# Reshaping a nanobody against a DUF6894 family protein

A glycine sits at the heart of this site, in a target loop that also carries a histidine, a leucine and an arginine. Having no side chain, it lets a binder come right up to the backbone. The target is a DUF6894 family protein from Methylobacterium crusticola, and the binder is a nanobody.

Target sequence: MPRFYFDLREGTQFTADEEGLDYPDLDAAEREAMLVAAEIAKDQLPRGRVREIAVDLRDQHGLRLLTATVSLRIEPAHSRRTARPRLNPATRPGSR

Starting nanobody: EVQLVESGGGLVQAGGSLRLSCVASGITISNDRMAWYRQPPGNERDWVATIFLDVTWYADSVKGRFTVSRDNAKNTLYLQMNSLEPEDTATYYCWDEENDIWGQGTLVTVSS

Here is the predicted structure of the unmutated complex.
Amino acid sequence: MPRFYFDLREGTQFTADEEGLDYPDLDAAEREAMLVAAEIAKDQLPRGRVREIAVDLRDQHGLRLLTATVSLRIEPAHSRRTARPRLNPATRPGSR
Amino acid sequence: EVQLVESGGGLVQAGGSLRLSCVASGITISNDRMAWYRQPPGNERDWVATIFLDVTWYADSVKGRFTVSRDNAKNTLYLQMNSLEPEDTATYYCWDEENDIWGQGTLVTVSS
Repeated sequence: MPRFYFDLREGTQFTADEEGLDYPDLDAAEREAMLVAAEIAKDQLPRGRVREIAVDLRDQHGLRLLTATVSLRIEPAHSRRTARPRLNPATRPGSR
Repeated sequence: EVQLVESGGGLVQAGGSLRLSCVASGITISNDRMAWYRQPPGNERDWVATIFLDVTWYADSVKGRFTVSRDNAKNTLYLQMNSLEPEDTATYYCWDEENDIWGQGTLVTVSS
């Protein structure tokens, strides 16, 4: 099985994977890259120090095959001055 | 105009050293994944070394003898080649992965 490496980017910090893991093909490695990015993002993004976690999936030559990126964006449903909260469907028909 | 231009190749005796340069113009390579490849006469292009930020990777055949580096102020990638062997004879190319651009190559000939 080919060996794939999962390098991590957190803001300006880059950590190269020195061990790698064997997967049958790129599709399997891609799924693992997505899982790794999501797990690290779950731990790191709520801390507020970075807004984005990226995993560079690469081969043994340092060639990047793909990048899985997870970012956190918080969008208020309403502005603080013009908020139109959806409290009860019967009391708020049709909102834009 | 975007291009990569290699230089520094030449004829050298076995055991000697050369430093190759790859000067980028039209793009900034400081944050790019950059690589050196080589094509021996009559053979396919082989990977030599990769650099991204401060991290480097080397082919087993050159590990300990070759060093890839970058001078961001000069927008230039380097390959320091020490303890050269006849098997290192090839045309050496730099590659910018982010932009998928190759240089035209520089010939290194190592004589016994």

All structures and binding outcomes here are computer predictions, not measurements. Residues are numbered sequentially along each chain, without an antibody numbering scheme.

The nanobody's R33, W47, T50, W57, W95, E97 and E98 gather around the target's H61–R64 loop, while its F52, L53 and V55 cover the target's F14. Each design is compared with the template, the best sequence so far, beginning with the starting nanobody.

## W57K

W57K is expected to reduce affinity sharply. In the template, the tryptophan in CDR2 lies against the target's R58 and G62, whereas the lysine design has no reliable placement. Lysine probably makes a poor substitute because it removes a broad ring and brings positive charge toward an arginine.

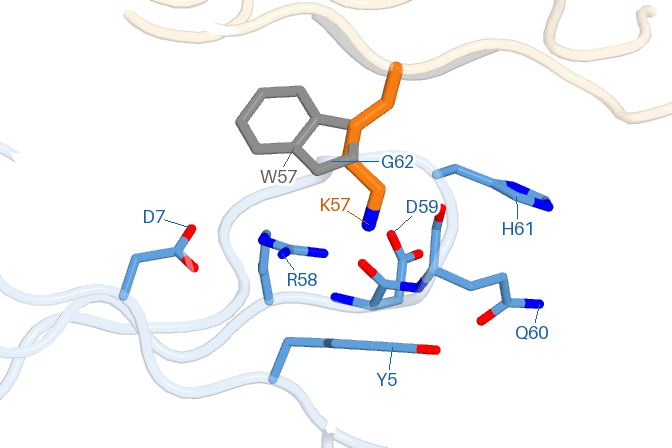
W57K laid onto the template's pose, with the old side chain gray, the new one orange and target residues, including R58, H61 and G62, blue. Only one of the repeated predictions is pictured each time, with dashes for its possible hydrogen bonds; only those that persist from model to model count as bonds in the text.

## F52R and L53V

Together, F52R and L53V rank far worse. Both original CDR2 residues touch the target's F14, and the model cannot place the new design with confidence. Adding a charge and shortening its neighbor may spoil this hydrophobic patch, though either change could be responsible.

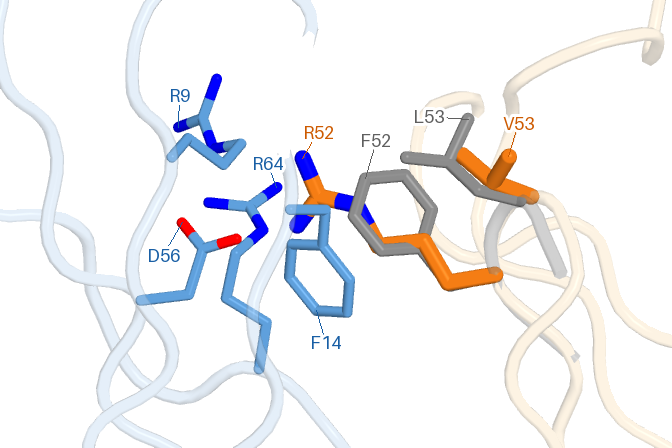
F52R and L53V laid onto the template's pose, near target R9, F14, D56 and R64.

## W57Y and E97L

A large drop in affinity is expected from W57Y with E97L. Tyrosine offers the target's R58 and G62 a smaller ring. In CDR3, leucine cannot reproduce E97's salt bridge to target R64 or its side-chain hydrogen bonding. No dependable pose emerges to show which loss matters more.

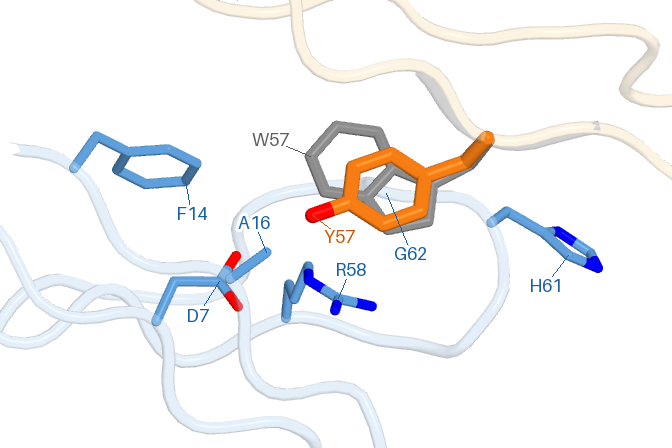
W57Y laid onto the template's pose, with target R58, H61 and G62.

## R33Y and F52L

The design carrying R33Y and F52L ranks far worse. R33, in CDR1, forms a salt bridge with target D56, hydrogen-bonds to the backbone of G62 and rests against R64 despite their like charges. Tyrosine gives up the charge, while leucine removes a ring from beside target F14. The resulting binding mode is uncertain.

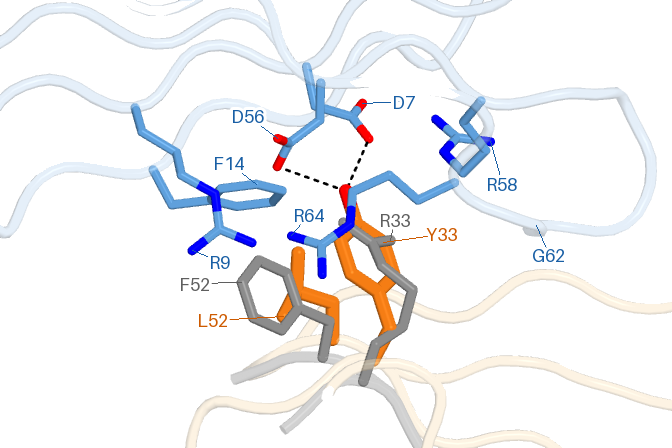
R33Y and F52L, with target F14, D56, G62 and R64.

## L53G and E98D

Combining L53G with E98D is expected to reduce affinity greatly, and leaves the pose unresolved. Glycine removes a side chain touching target F14 and may loosen CDR2. Aspartate keeps the charge of E98's salt bridge with target R64, but has less reach.

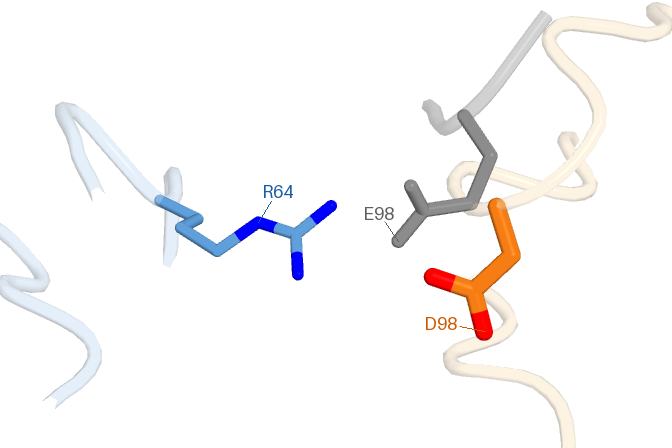
E98D beside target R64.

## W57E and E97Q

W57E paired with E97Q ranks worse. Glutamate could in principle attract the target's R58, but it lacks the flat face that tryptophan lays over R58 and G62. Glutamine removes a charge facing target R64. Without a trustworthy pose, the two effects cannot be separated.

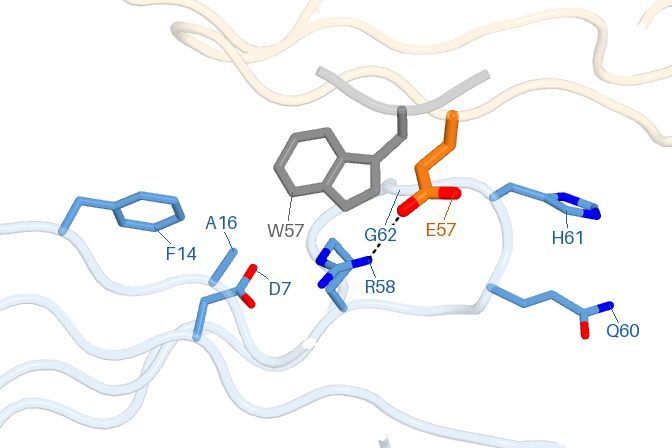
W57E, with target D7, R58, H61 and G62.

## A35F

A35F is expected to enhance affinity greatly. The CDR1 alanine makes no lasting contact, whereas phenylalanine reaches the target's G62 and L63. The ring probably fills spare room with nonpolar surface, enough to outweigh any repulsion from the nanobody's R33 now lying near target R58. This design becomes the template.

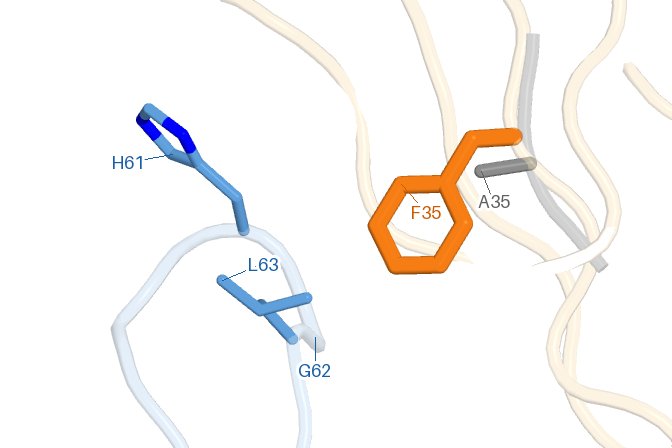
A35F, with target H61, G62 and L63.

## R33K and F52W

With R33K and F52W, the design ranks far worse and has no convincing pose. Lysine keeps the positive charge facing target D56, but may be unable to engage the G62 backbone at the same time, as arginine's forked tip can. Tryptophan may be too bulky beside target F14.

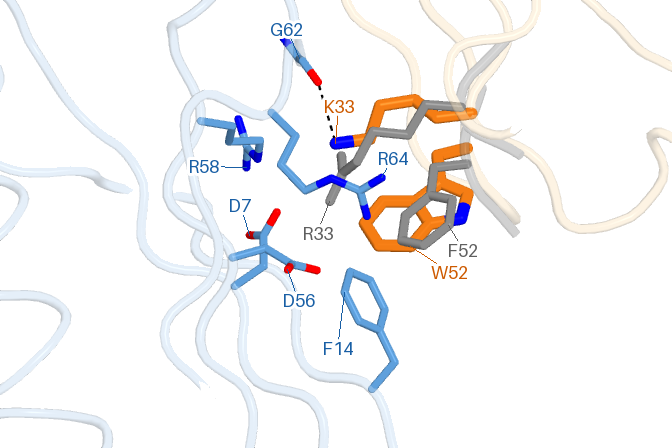
R33K and F52W, with target F14, D56, G62 and R64.

## N31G

N31G leaves the expected affinity about the same. Neither asparagine nor glycine at this CDR1 position keeps a contact with the target, which fits the neutral result. The template retains N31.

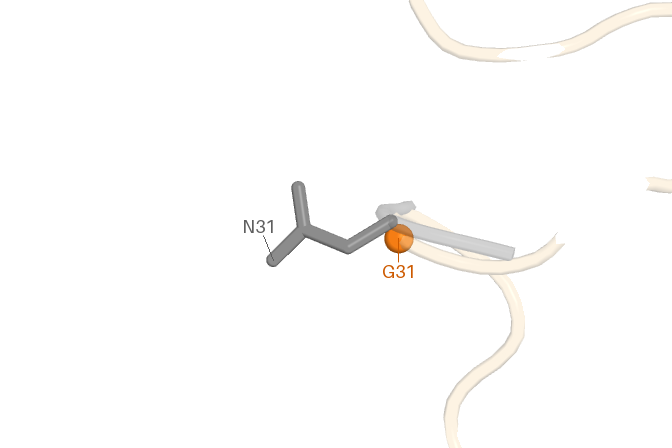
N31G, with no target residue close enough to be drawn.

## F35A and E97Q

F35A together with E97Q ranks better and gives the new template. Alanine only grazes target L63 where phenylalanine met both G62 and L63, but the nanobody's R33 and T50 now touch that leucine. Q97 loses glutamate's salt bridge and its L63 contact, yet keeps the hydrogen bond to target R64's backbone and lies against that residue.

This sequence differs from the start only by E97Q, so glutamine accounts for the gain over the start. A neutral amide may be easier to bury against backbone than a carboxylate.

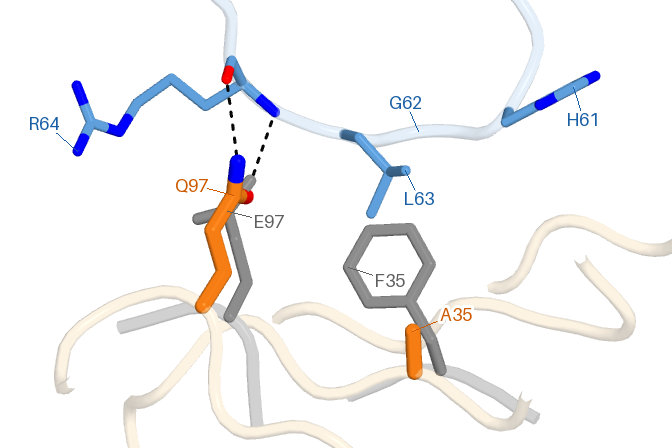
F35A and E97Q, with target H61, G62, L63 and R64.

## W57F

On its own, W57F is expected to reduce affinity. Phenylalanine touches the same target residues as tryptophan, R58, H61 and G62, so the contacts do not explain the drop. The larger ring system may simply cover them more fully.

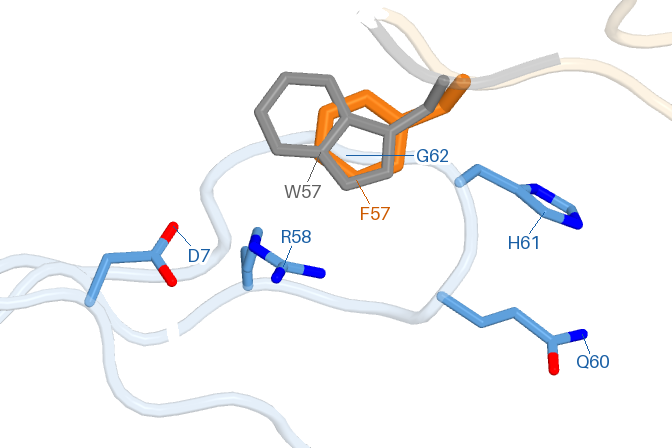
W57F, with target R58, H61 and G62.

## N31G and A35F

Adding N31G and A35F ranks better, and both changes enter the template. Position 31 stays clear of the target, while F35 again meets target G62 and L63. The nanobody's Q97 gains contact with L63 as R33 and T50 lose theirs. Since A35F helped alone and N31G alone was neutral, the ring is the likelier source of the gain.

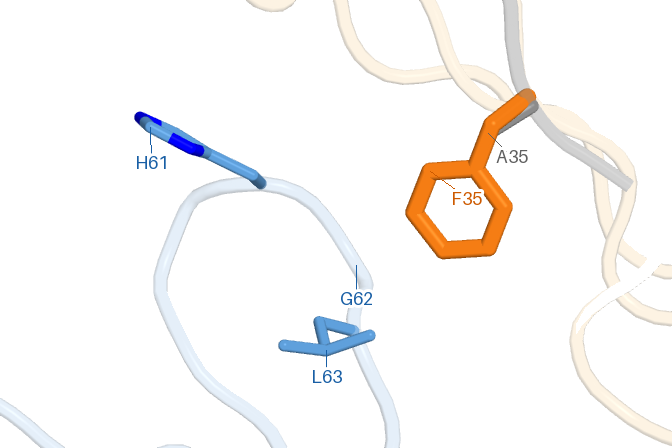
A35F, with target H61, G62 and L63.

## W57T and Q97L

Affinity is expected to fall steeply with W57T and Q97L, and the model settles on no clear pose. Threonine is probably too small to span target R58, H61 and G62. Leucine might suit target L63, but its side chain cannot hydrogen-bond to the R64 backbone.

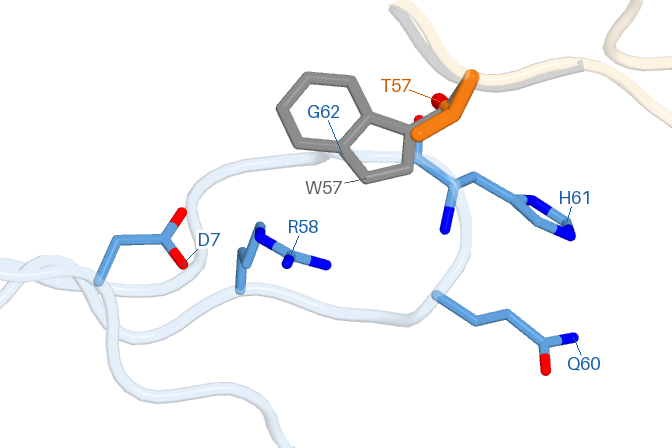
W57T laid onto the template's pose, with target R58, H61 and G62.

## F35H and V55L

F35H with V55L ranks far worse. The nanobody adopts a different pose, in which H35 holds no contact where phenylalanine met target G62 and L63. In CDR2, position 55 leaves target F14 and A16 for F6 and L21. A more polar ring or a longer side chain could each upset the original fit.

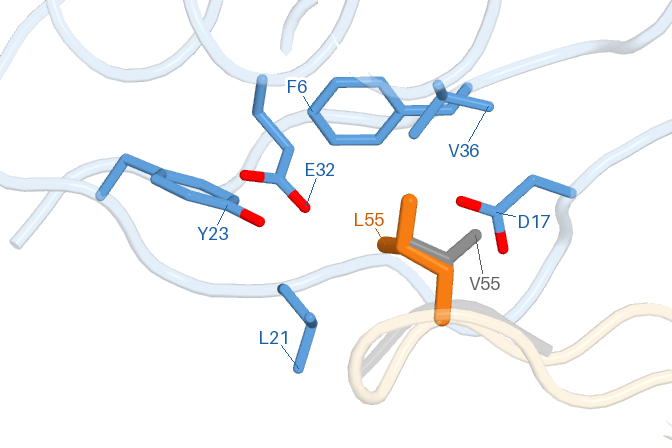
V55L, with the template laid onto the new pose, near target F6, D17, L21 and Y23.

## R33Y and Q97D

The pair R33Y and Q97D is expected to reduce affinity substantially. Tyrosine again forfeits the salt bridge to target D56. Aspartate could attract target R64, but may be too short to reach its backbone as glutamine and glutamate do. The predicted pose is too uncertain to check this.

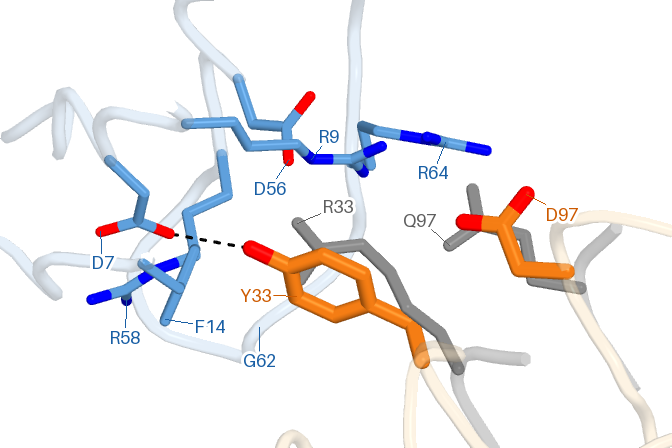
R33Y and Q97D, with target D56, R58, G62 and R64.

## T50L and F52Y

Making T50L and F52Y yields a design that ranks far worse and cannot be placed reliably. T50, in CDR2, hydrogen-bonds to the backbone of target H61 and sits against G62. Leucine is bulkier and has no hydroxyl, while tyrosine adds one to the hydrophobic patch at target F14.

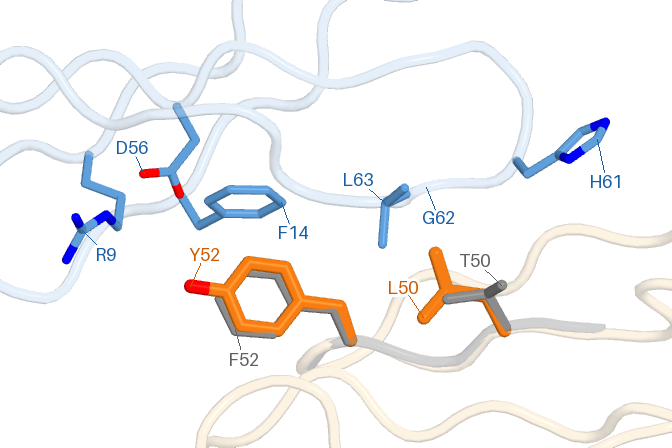
T50L and F52Y laid onto the template's pose, with target F14, H61, G62 and L63.

## T50P

T50P alone is expected to reduce affinity markedly, with no well-defined pose. Proline lacks a hydroxyl to offer the backbone of target H61. It may also distort the nanobody's own strand, so the loss need not come from that hydrogen bond alone.

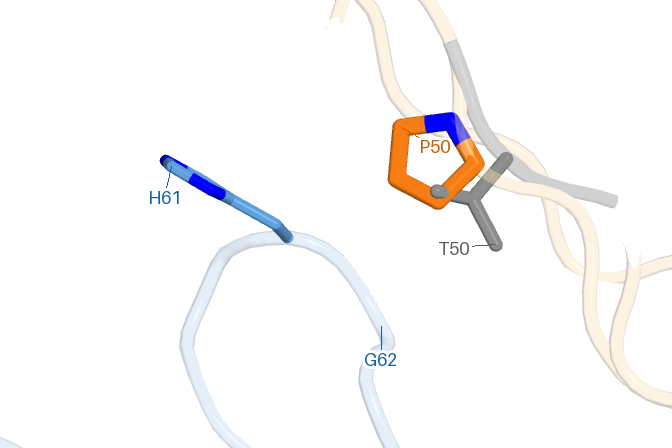
T50P laid onto the template's pose, beside target H61 and G62.

## R33G and T50N

R33G combined with T50N ranks far worse. Glycine removes the side chain linking target D56, G62 and R64. Asparagine is polar, but its shape may not fit where threonine meets target H61 and G62. Where this design would sit remains unclear.

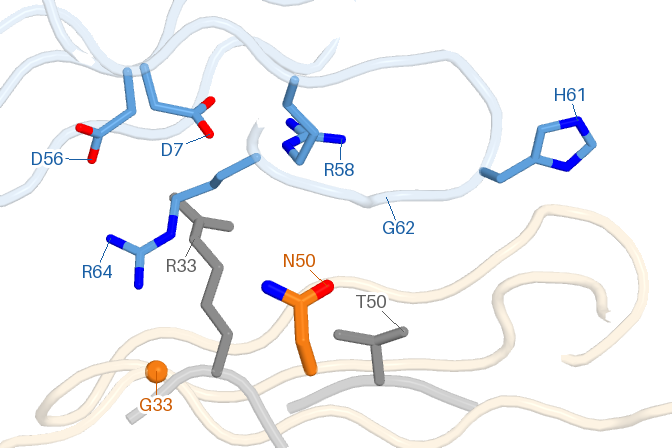
R33G and T50N, with target D56, H61, G62 and R64.

## What this target wants

The best design carries N31G, A35F and E97Q. It ranks far better than the start, and its interface is predicted with confidence.

Final nanobody: EVQLVESGGGLVQAGGSLRLSCVASGITISGDRMFWYRQPPGNERDWVATIFLDVTWYADSVKGRFTVSRDNAKNTLYLQMNSLEPEDTATYYCWDQENDIWGQGTLVTVSS

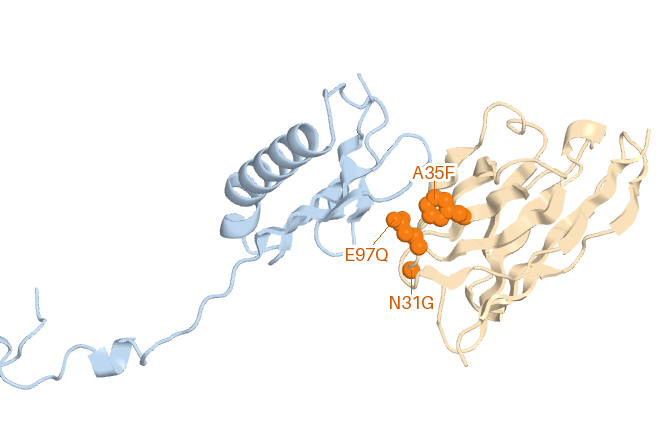
The whole final complex, with the target pale blue, the nanobody pale orange and side chains that differ from the start as orange spheres.

The predictions favor a binder that closely surrounds the target's H61–R64 loop. On the nanobody, that means phenylalanine at 35 against target G62 and L63, and tryptophan at 57 across target R58, H61 and G62, where even phenylalanine ranks worse. The nanobody's W47 and W95 complete the enclosure at target H61 and L63.

They also favor polar groups that reach the loop's backbone: the nanobody's T50 at target H61, its R33 at G62 and its Q97 at R64. R33 also pairs with target D56. A salt bridge to target R64 appears dispensable, since glutamine outranks glutamate at 97 and the nanobody's E98 has no such bridge in the final model. Position 31 accepts asparagine or glycine.

Beside target F14, the favored designs keep the hydrophobic F52, L53 and V55. These positions and R33 are only ever changed in pairs, so their individual requirements are less certain. On these predictions, avoid shrinking or charging W57, replacing R33 or T50, or disturbing the cluster over target F14.